Interviewer: What surface does this 72-residue minibinder cover on its target, a SiaC family regulatory phosphoprotein domain-containing protein from Flavobacteriales?

Target: MEKIVLEGTDNTPELNLDHEGHSLLFRGDSRPEDVRTFYLPVLDWLENYEKQLFFLIDQGGEITVKCNFEFEYFNSSSAKYLMDIISKLGDIANINGVTLEMNWYYDAMDEDMLESGEEFEDMLGVKFNFIKVD

Starting binder: MSEEERERLKHLRRLGRFELFLAFFADKVPASSEEIQELREALRKSIDADEDNEELISNFKDVFKRIFRRHQ

Designer: A helical face, where target Met83, Phe120, Met123 and Leu124 form a greasy patch bordered by acidic residues. The binder's first and third helices lie across it. Every structure and outcome here is computed, not measured. Each trial applies replacements to the incumbent, the best binder so far.

Interviewer: Would I regret ordering Phe60→Trp + Lys65→Leu?

Designer: Probably; predicted binding is far worse. Both original residues touch target Met123, and the lysine pairs with target Asp122. Leucine cannot keep that salt bridge, but without a reliable pose the cause is uncertain.

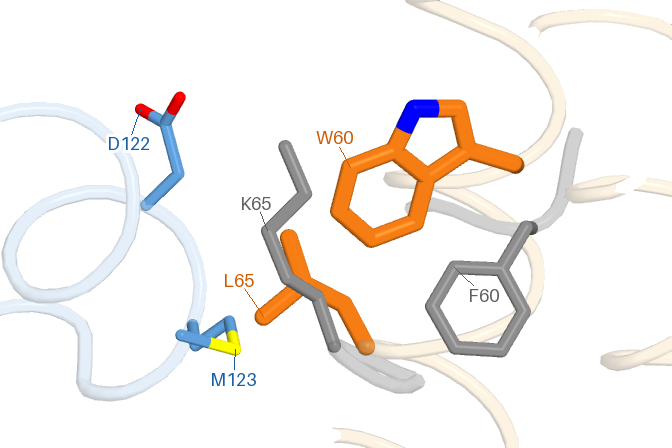
Phe60→Trp + Lys65→Leu beside target Asp122 and Met123, with old side chains gray, new ones orange and target residues blue. Dashes in these pictures mark polar contacts in a single prediction; some don't hold up in repeat predictions, and the text doesn't count them.

Interviewer: How does binding shift, if at all, with Phe64→Ile + Arg69→Gln?

Designer: Sharply downward, in the prediction. Isoleucine still touches target Met123, but binder Phe60 and Lys65 lose it. The arginine only grazed the target, so disturbed packing is a plausible cause.

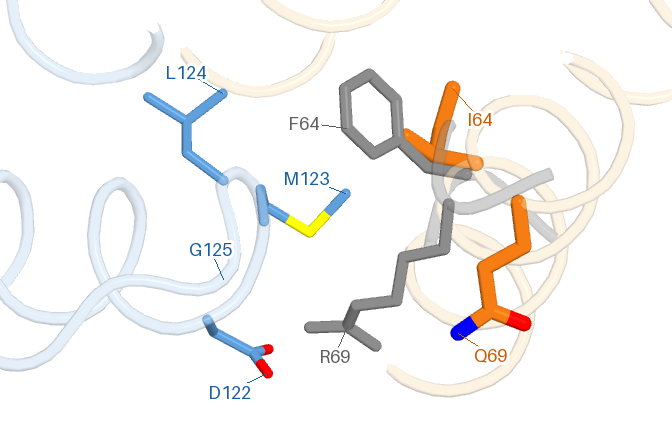
Phe64→Ile + Arg69→Gln near target Asp122 and Met123.

Interviewer: Would Phe21→Tyr + Lys28→Gln loosen the hold?

Designer: Yes, the modelled hold loosens greatly. The phenylalanine nestles among target Met83, Glu119, Phe120, Met123 and Leu124; tyrosine keeps only Met83, perhaps because its hydroxyl resists burial. Glutamine also loses the salt bridge to target Asp84.

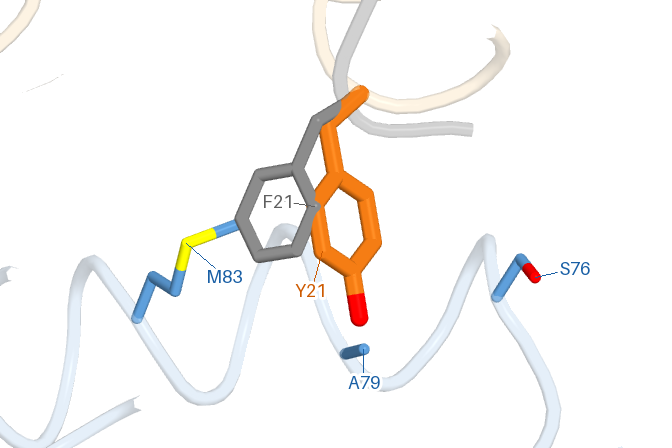
Phe21→Tyr near target Met83, with the old binder laid onto the new pose.

Interviewer: After Phe24→Asp + Phe64→Leu, how well does it bind?

Designer: Far less well, by prediction, with no dependable pose. Aspartate replaces a ring lying against target Met83 and Asp84, plausibly trading packing for repulsion, while leucine replaces another against target Met123.

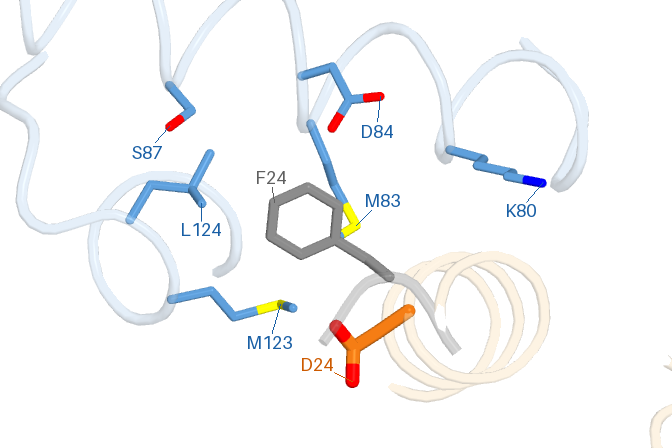
Phe24→Asp near target Met83 and Asp84.

Interviewer: How does Arg17→Ser + Phe24→Arg compare with the incumbent?

Designer: Its predicted affinity falls far short, and its placement is uncertain. Serine cannot reproduce the salt bridges to target Glu115 and Glu119, and the new arginine puts charge where a ring covered target Met83.

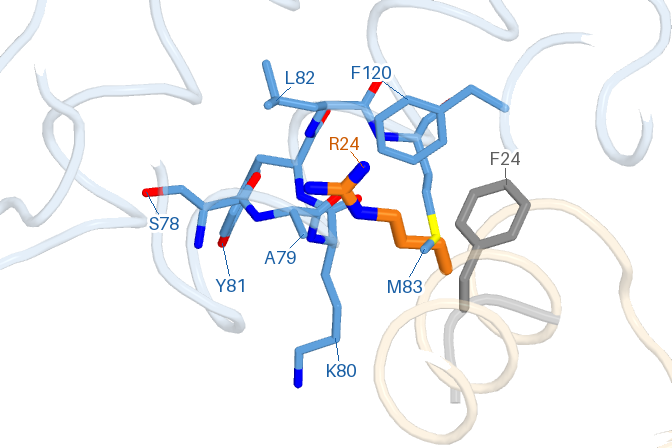
Phe24→Arg near target Lys80 and Met83, laid onto the incumbent's pose.

Interviewer: With Phe21→Asn + Phe64→Thr + Arg69→Pro, would binding suffer?

Designer: Yes, predicted binding suffers badly, and no clear pose emerges. Two rings touching target Met123 become small polar groups, and proline may disrupt the third helix.

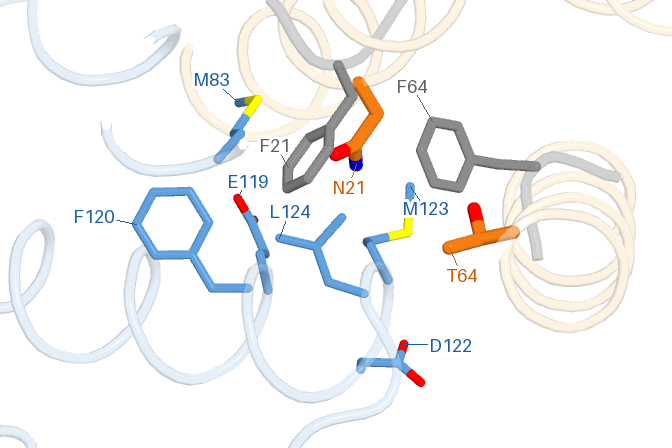
Phe21→Asn + Phe64→Thr near target Met83 and Met123, laid onto the incumbent's pose.

Interviewer: Would I regret ordering Leu15→Val + Lys28→Ser?

Designer: Not really; predicted binding is about unchanged, so the incumbent stays. Binder position 15 makes no lasting target contact. Serine exchanges the salt bridge to target Asp84 for a hydrogen bond, apparently an adequate substitute.

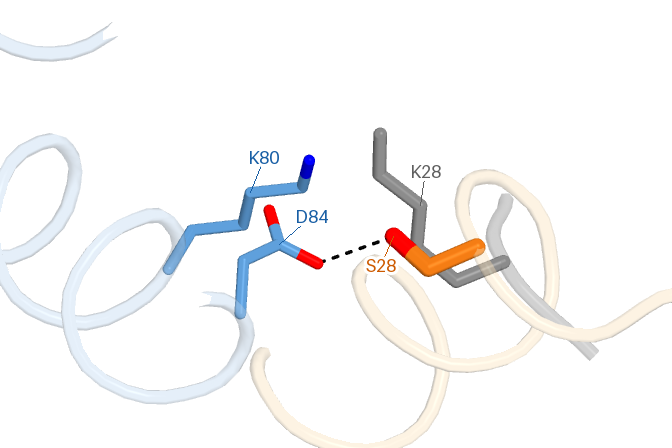
Lys28→Ser near target Lys80 and Asp84.

Interviewer: How does binding shift with Arg13→Gln + Phe18→Glu?

Designer: Steeply downward, by prediction, with no trustworthy pose. Glutamine removes the charge paired with target Asp112, and glutamate adds an acid near target Glu119. Both plausibly suit this acidic rim poorly.

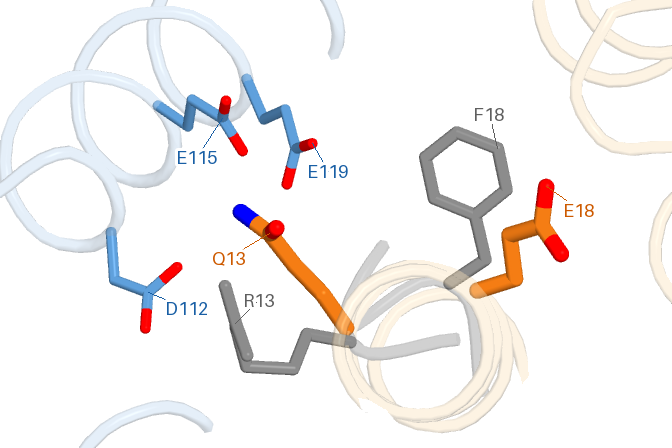
Arg13→Gln + Phe18→Glu near target Asp112 and Glu119, laid onto the incumbent's pose.

Interviewer: Would Lys10→Ser + Leu20→Met + Phe24→Ser loosen the hold?

Designer: Yes, the computed hold is far looser. Methionine adds target Ala79, and binder Ser24 hydrogen-bonds to the backbone of target Lys80. That seemingly cannot repay losing the ring against target Met83 and the lysine's bridge to target Glu115.

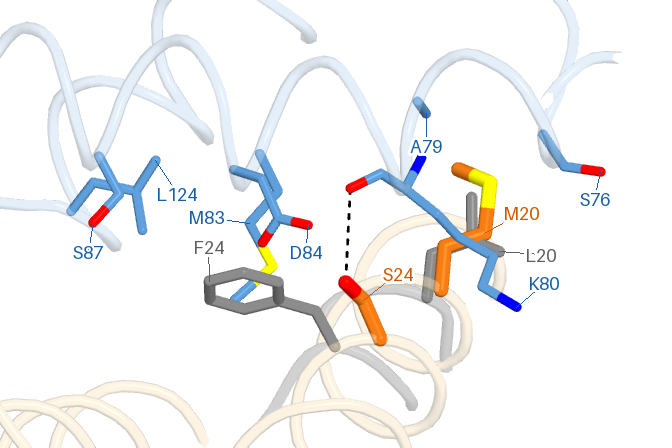
Leu20→Met + Phe24→Ser near target Ala79, Lys80 and Met83.

Interviewer: After Leu20→Arg + Lys61→Pro + Lys65→Phe, how well does it bind?

Designer: Much less well, the prediction says, and the pose is unresolved. The leucine touched target Ser76, and both lysines touched target Met123. Crowding by arginine, helix distortion by proline or losing the bridge to target Asp122 could each contribute.

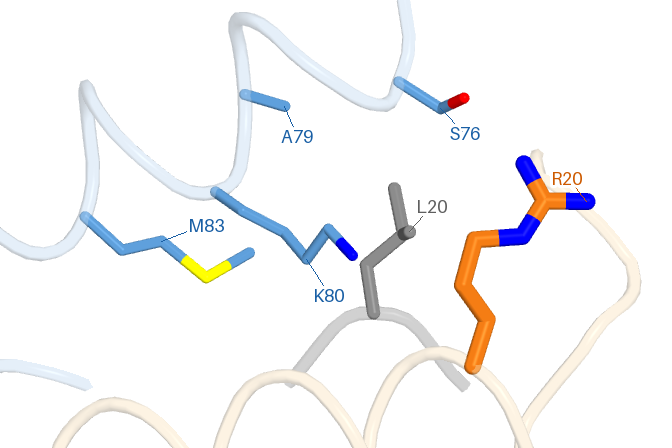
Leu20→Arg near target Ser76 and Lys80, laid onto the incumbent's pose.

Interviewer: How does Leu20→Ile + Phe24→Tyr + Lys65→Arg compare with the incumbent?

Designer: It falls far short in predicted affinity. Isoleucine adds target Lys80 and tyrosine hydrogen-bonds to target Asp84, but arginine loses target Met123 and merely brushes Asp122. Even conservative replacements can together unsettle an interface.

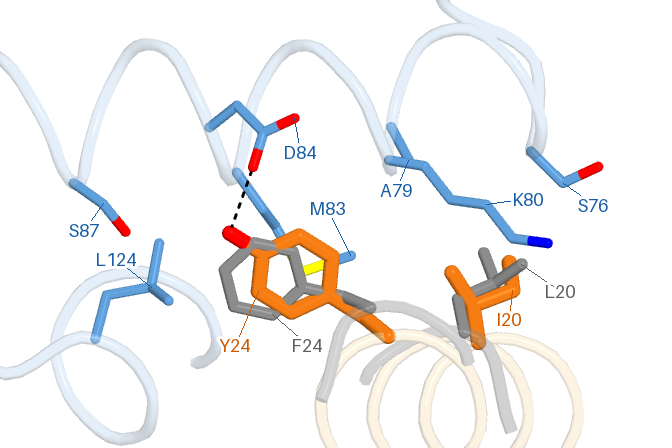
Leu20→Ile + Phe24→Tyr near target Lys80 and Asp84.

Interviewer: With Arg17→His + Phe18→Tyr + Arg69→Gly, would binding suffer?

Designer: Yes, predicted binding drops heavily. Tyrosine settles against target Glu119 and Met123, but histidine, usually neutral, loses the bridges to target Glu115 and Glu119. Glycine removes little contact, though it may fray the helix.

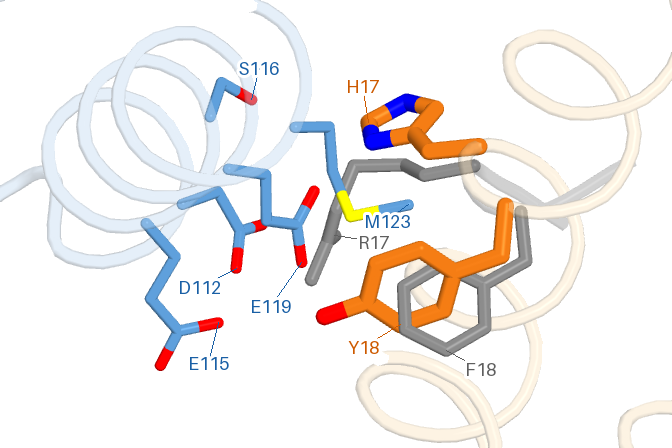
Arg17→His + Phe18→Tyr near target Glu115, Glu119 and Met123.

Interviewer: Would I regret ordering Glu41→Ala + Lys45→Arg + Phe68→Tyr?

Designer: Probably; predicted binding gets worse. Tyrosine keeps target Leu124 and adds a hydrogen bond to target Ser87, while the other replacements sit on the second helix, off the interface. These contacts don't explain the decline.

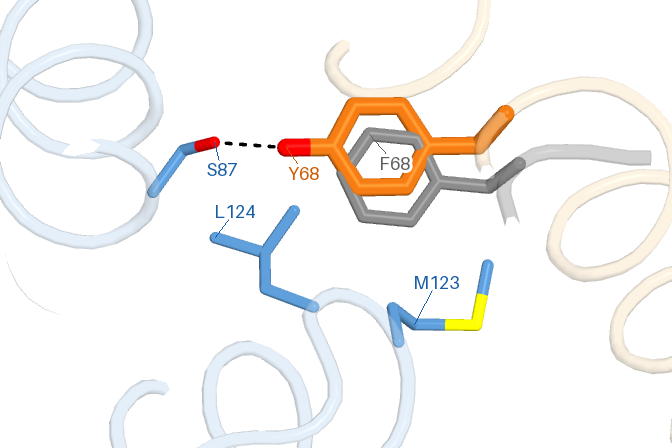
Phe68→Tyr near target Ser87 and Leu124.

Interviewer: How does binding shift with Lys10→Met + Arg13→Lys + Phe24→Leu?

Designer: Far downward in the model, without a settled pose. Methionine cannot pair with target Glu115, lysine may reach target Asp112 less easily, and leucine lacks the flat face that covered target Met83.

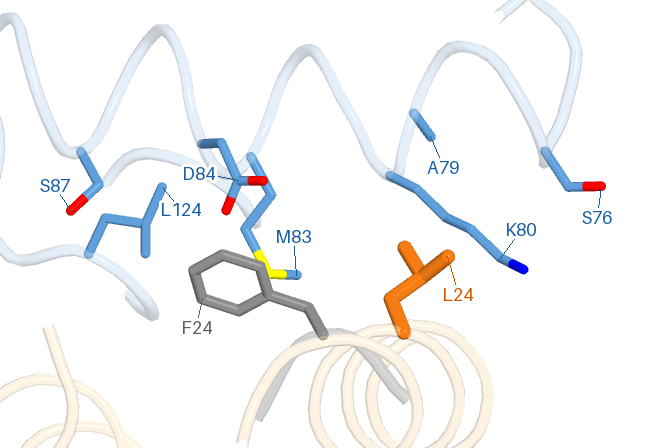
Phe24→Leu near target Met83 and Asp84.

Interviewer: Would Leu20→Ala + Ala26→Glu + Phe68→Tyr loosen the hold?

Designer: No, the predicted hold tightens, making this the incumbent. Binder position 20 leaves target Ser76 for Ala79 and Lys80. Alanine's smallness may let the helix approach: binder Gly16 gains a backbone hydrogen bond to target Ser76, and binder Arg14 bridges target Glu115 and Glu119. Tyrosine again bonds to target Ser87; the glutamate makes no lasting contact. No replacement can take sole credit.

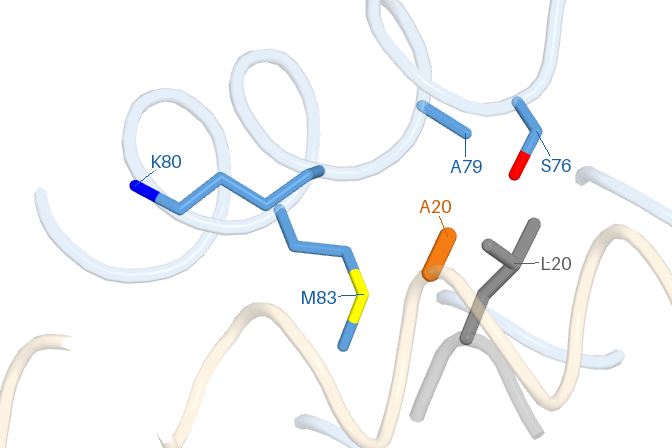
Leu20→Ala near target Ser76, Ala79 and Lys80.

Interviewer: After Arg14→Ile + Arg17→Asn + Phe64→Tyr, how well does it bind?

Designer: Far less well, by prediction. Both arginines' bridges to target Glu115 and Glu119 vanish, although asparagine makes hydrogen bonds and binder Arg13 takes up those acids. Tyrosine keeps target Met123 but loses Met83 and Leu124.

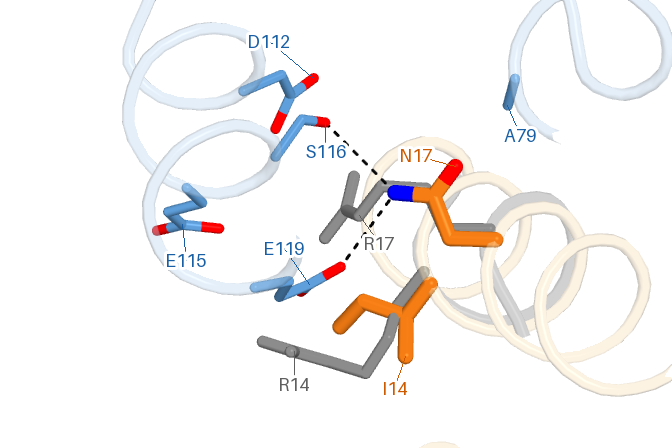
Arg14→Ile + Arg17→Asn near target Glu115 and Glu119.

Interviewer: How does Lys28→Ser + Ser46→Leu compare with the incumbent?

Designer: It outperforms it in predicted affinity and takes its place. Serine trades the bridge to target Asp84 for a hydrogen bond and removes a positive charge near target Lys80. That may relieve repulsion, but the earlier trial with this serine was neutral, so the changed background or the second-helix leucine, though off the interface, may matter.

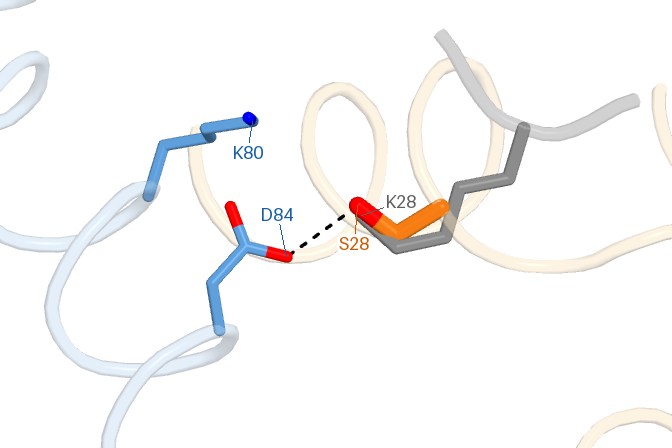
Lys28→Ser near target Lys80 and Asp84.

Interviewer: With Arg17→Phe + Phe24→Val + Asp27→Ser, would binding suffer?

Designer: Yes, modelled binding suffers greatly. The new phenylalanine reaches target Phe74 and Phe120 but forfeits the arginine's salt bridges. Valine keeps only target Met83, and serine loses the bridge to target Lys80.

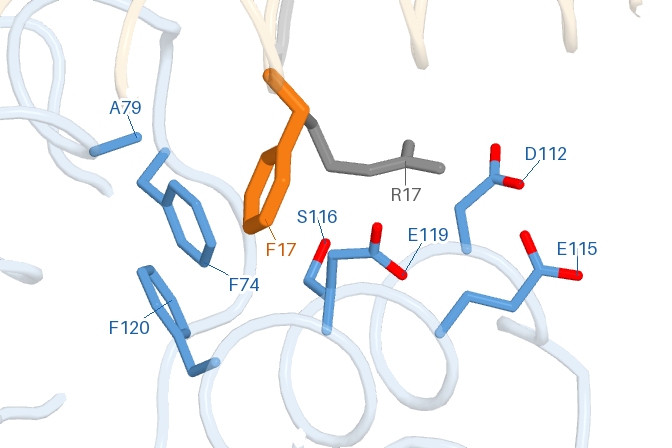
Arg17→Phe near target Phe74, Glu119 and Phe120.

Interviewer: Would I regret ordering Arg14→Lys + Lys65→Arg?

Designer: Not really; predicted binding is about the same, and the incumbent stays. Lysine still bridges target Glu115 and Glu119, and arginine this time keeps target Asp122 and Met123, suggesting either positive residue can serve here.

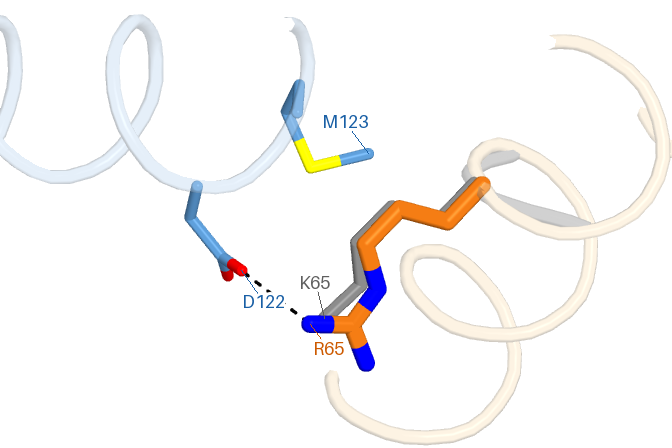
Lys65→Arg near target Asp122 and Met123.

Interviewer: Which design is best overall?

Designer: The one carrying Leu20→Ala + Ala26→Glu + Lys28→Ser + Ser46→Leu + Phe68→Tyr, predicted to bind better than the start, with a confidently modelled interface.

Its sequence: MSEEERERLKHLRRLGRFEAFLAFFEDSVPASSEEIQELREALRKLIDADEDNEELISNFKDVFKRIYRRHQ

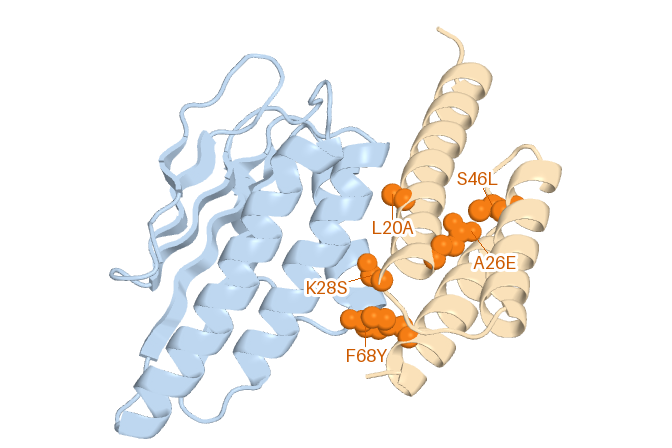
The final complex, target pale blue and binder pale orange, with side chains that differ from the start as orange spheres.

Interviewer: What does this target want from a binder?

Designer: The replacements came in groups, so individual preferences are inferred. The predictions favor phenylalanines at binder positions 21, 24, 60 and 64, covering the patch around target Met83 and Met123. They favor positive side chains at binder 10, 13, 14, 17 and 65, facing the acidic rim, with binder Arg17 bridging target Glu115 and Glu119.

At the edges, the favored combination has a small residue at binder 20, serine at 28 toward target Asp84, and tyrosine at 68 toward target Ser87. The predictions argue against shrinking the central rings or making them polar, removing the positive charges along that rim, putting proline in the third helix, or assuming that a new hydrogen bond repays lost packing.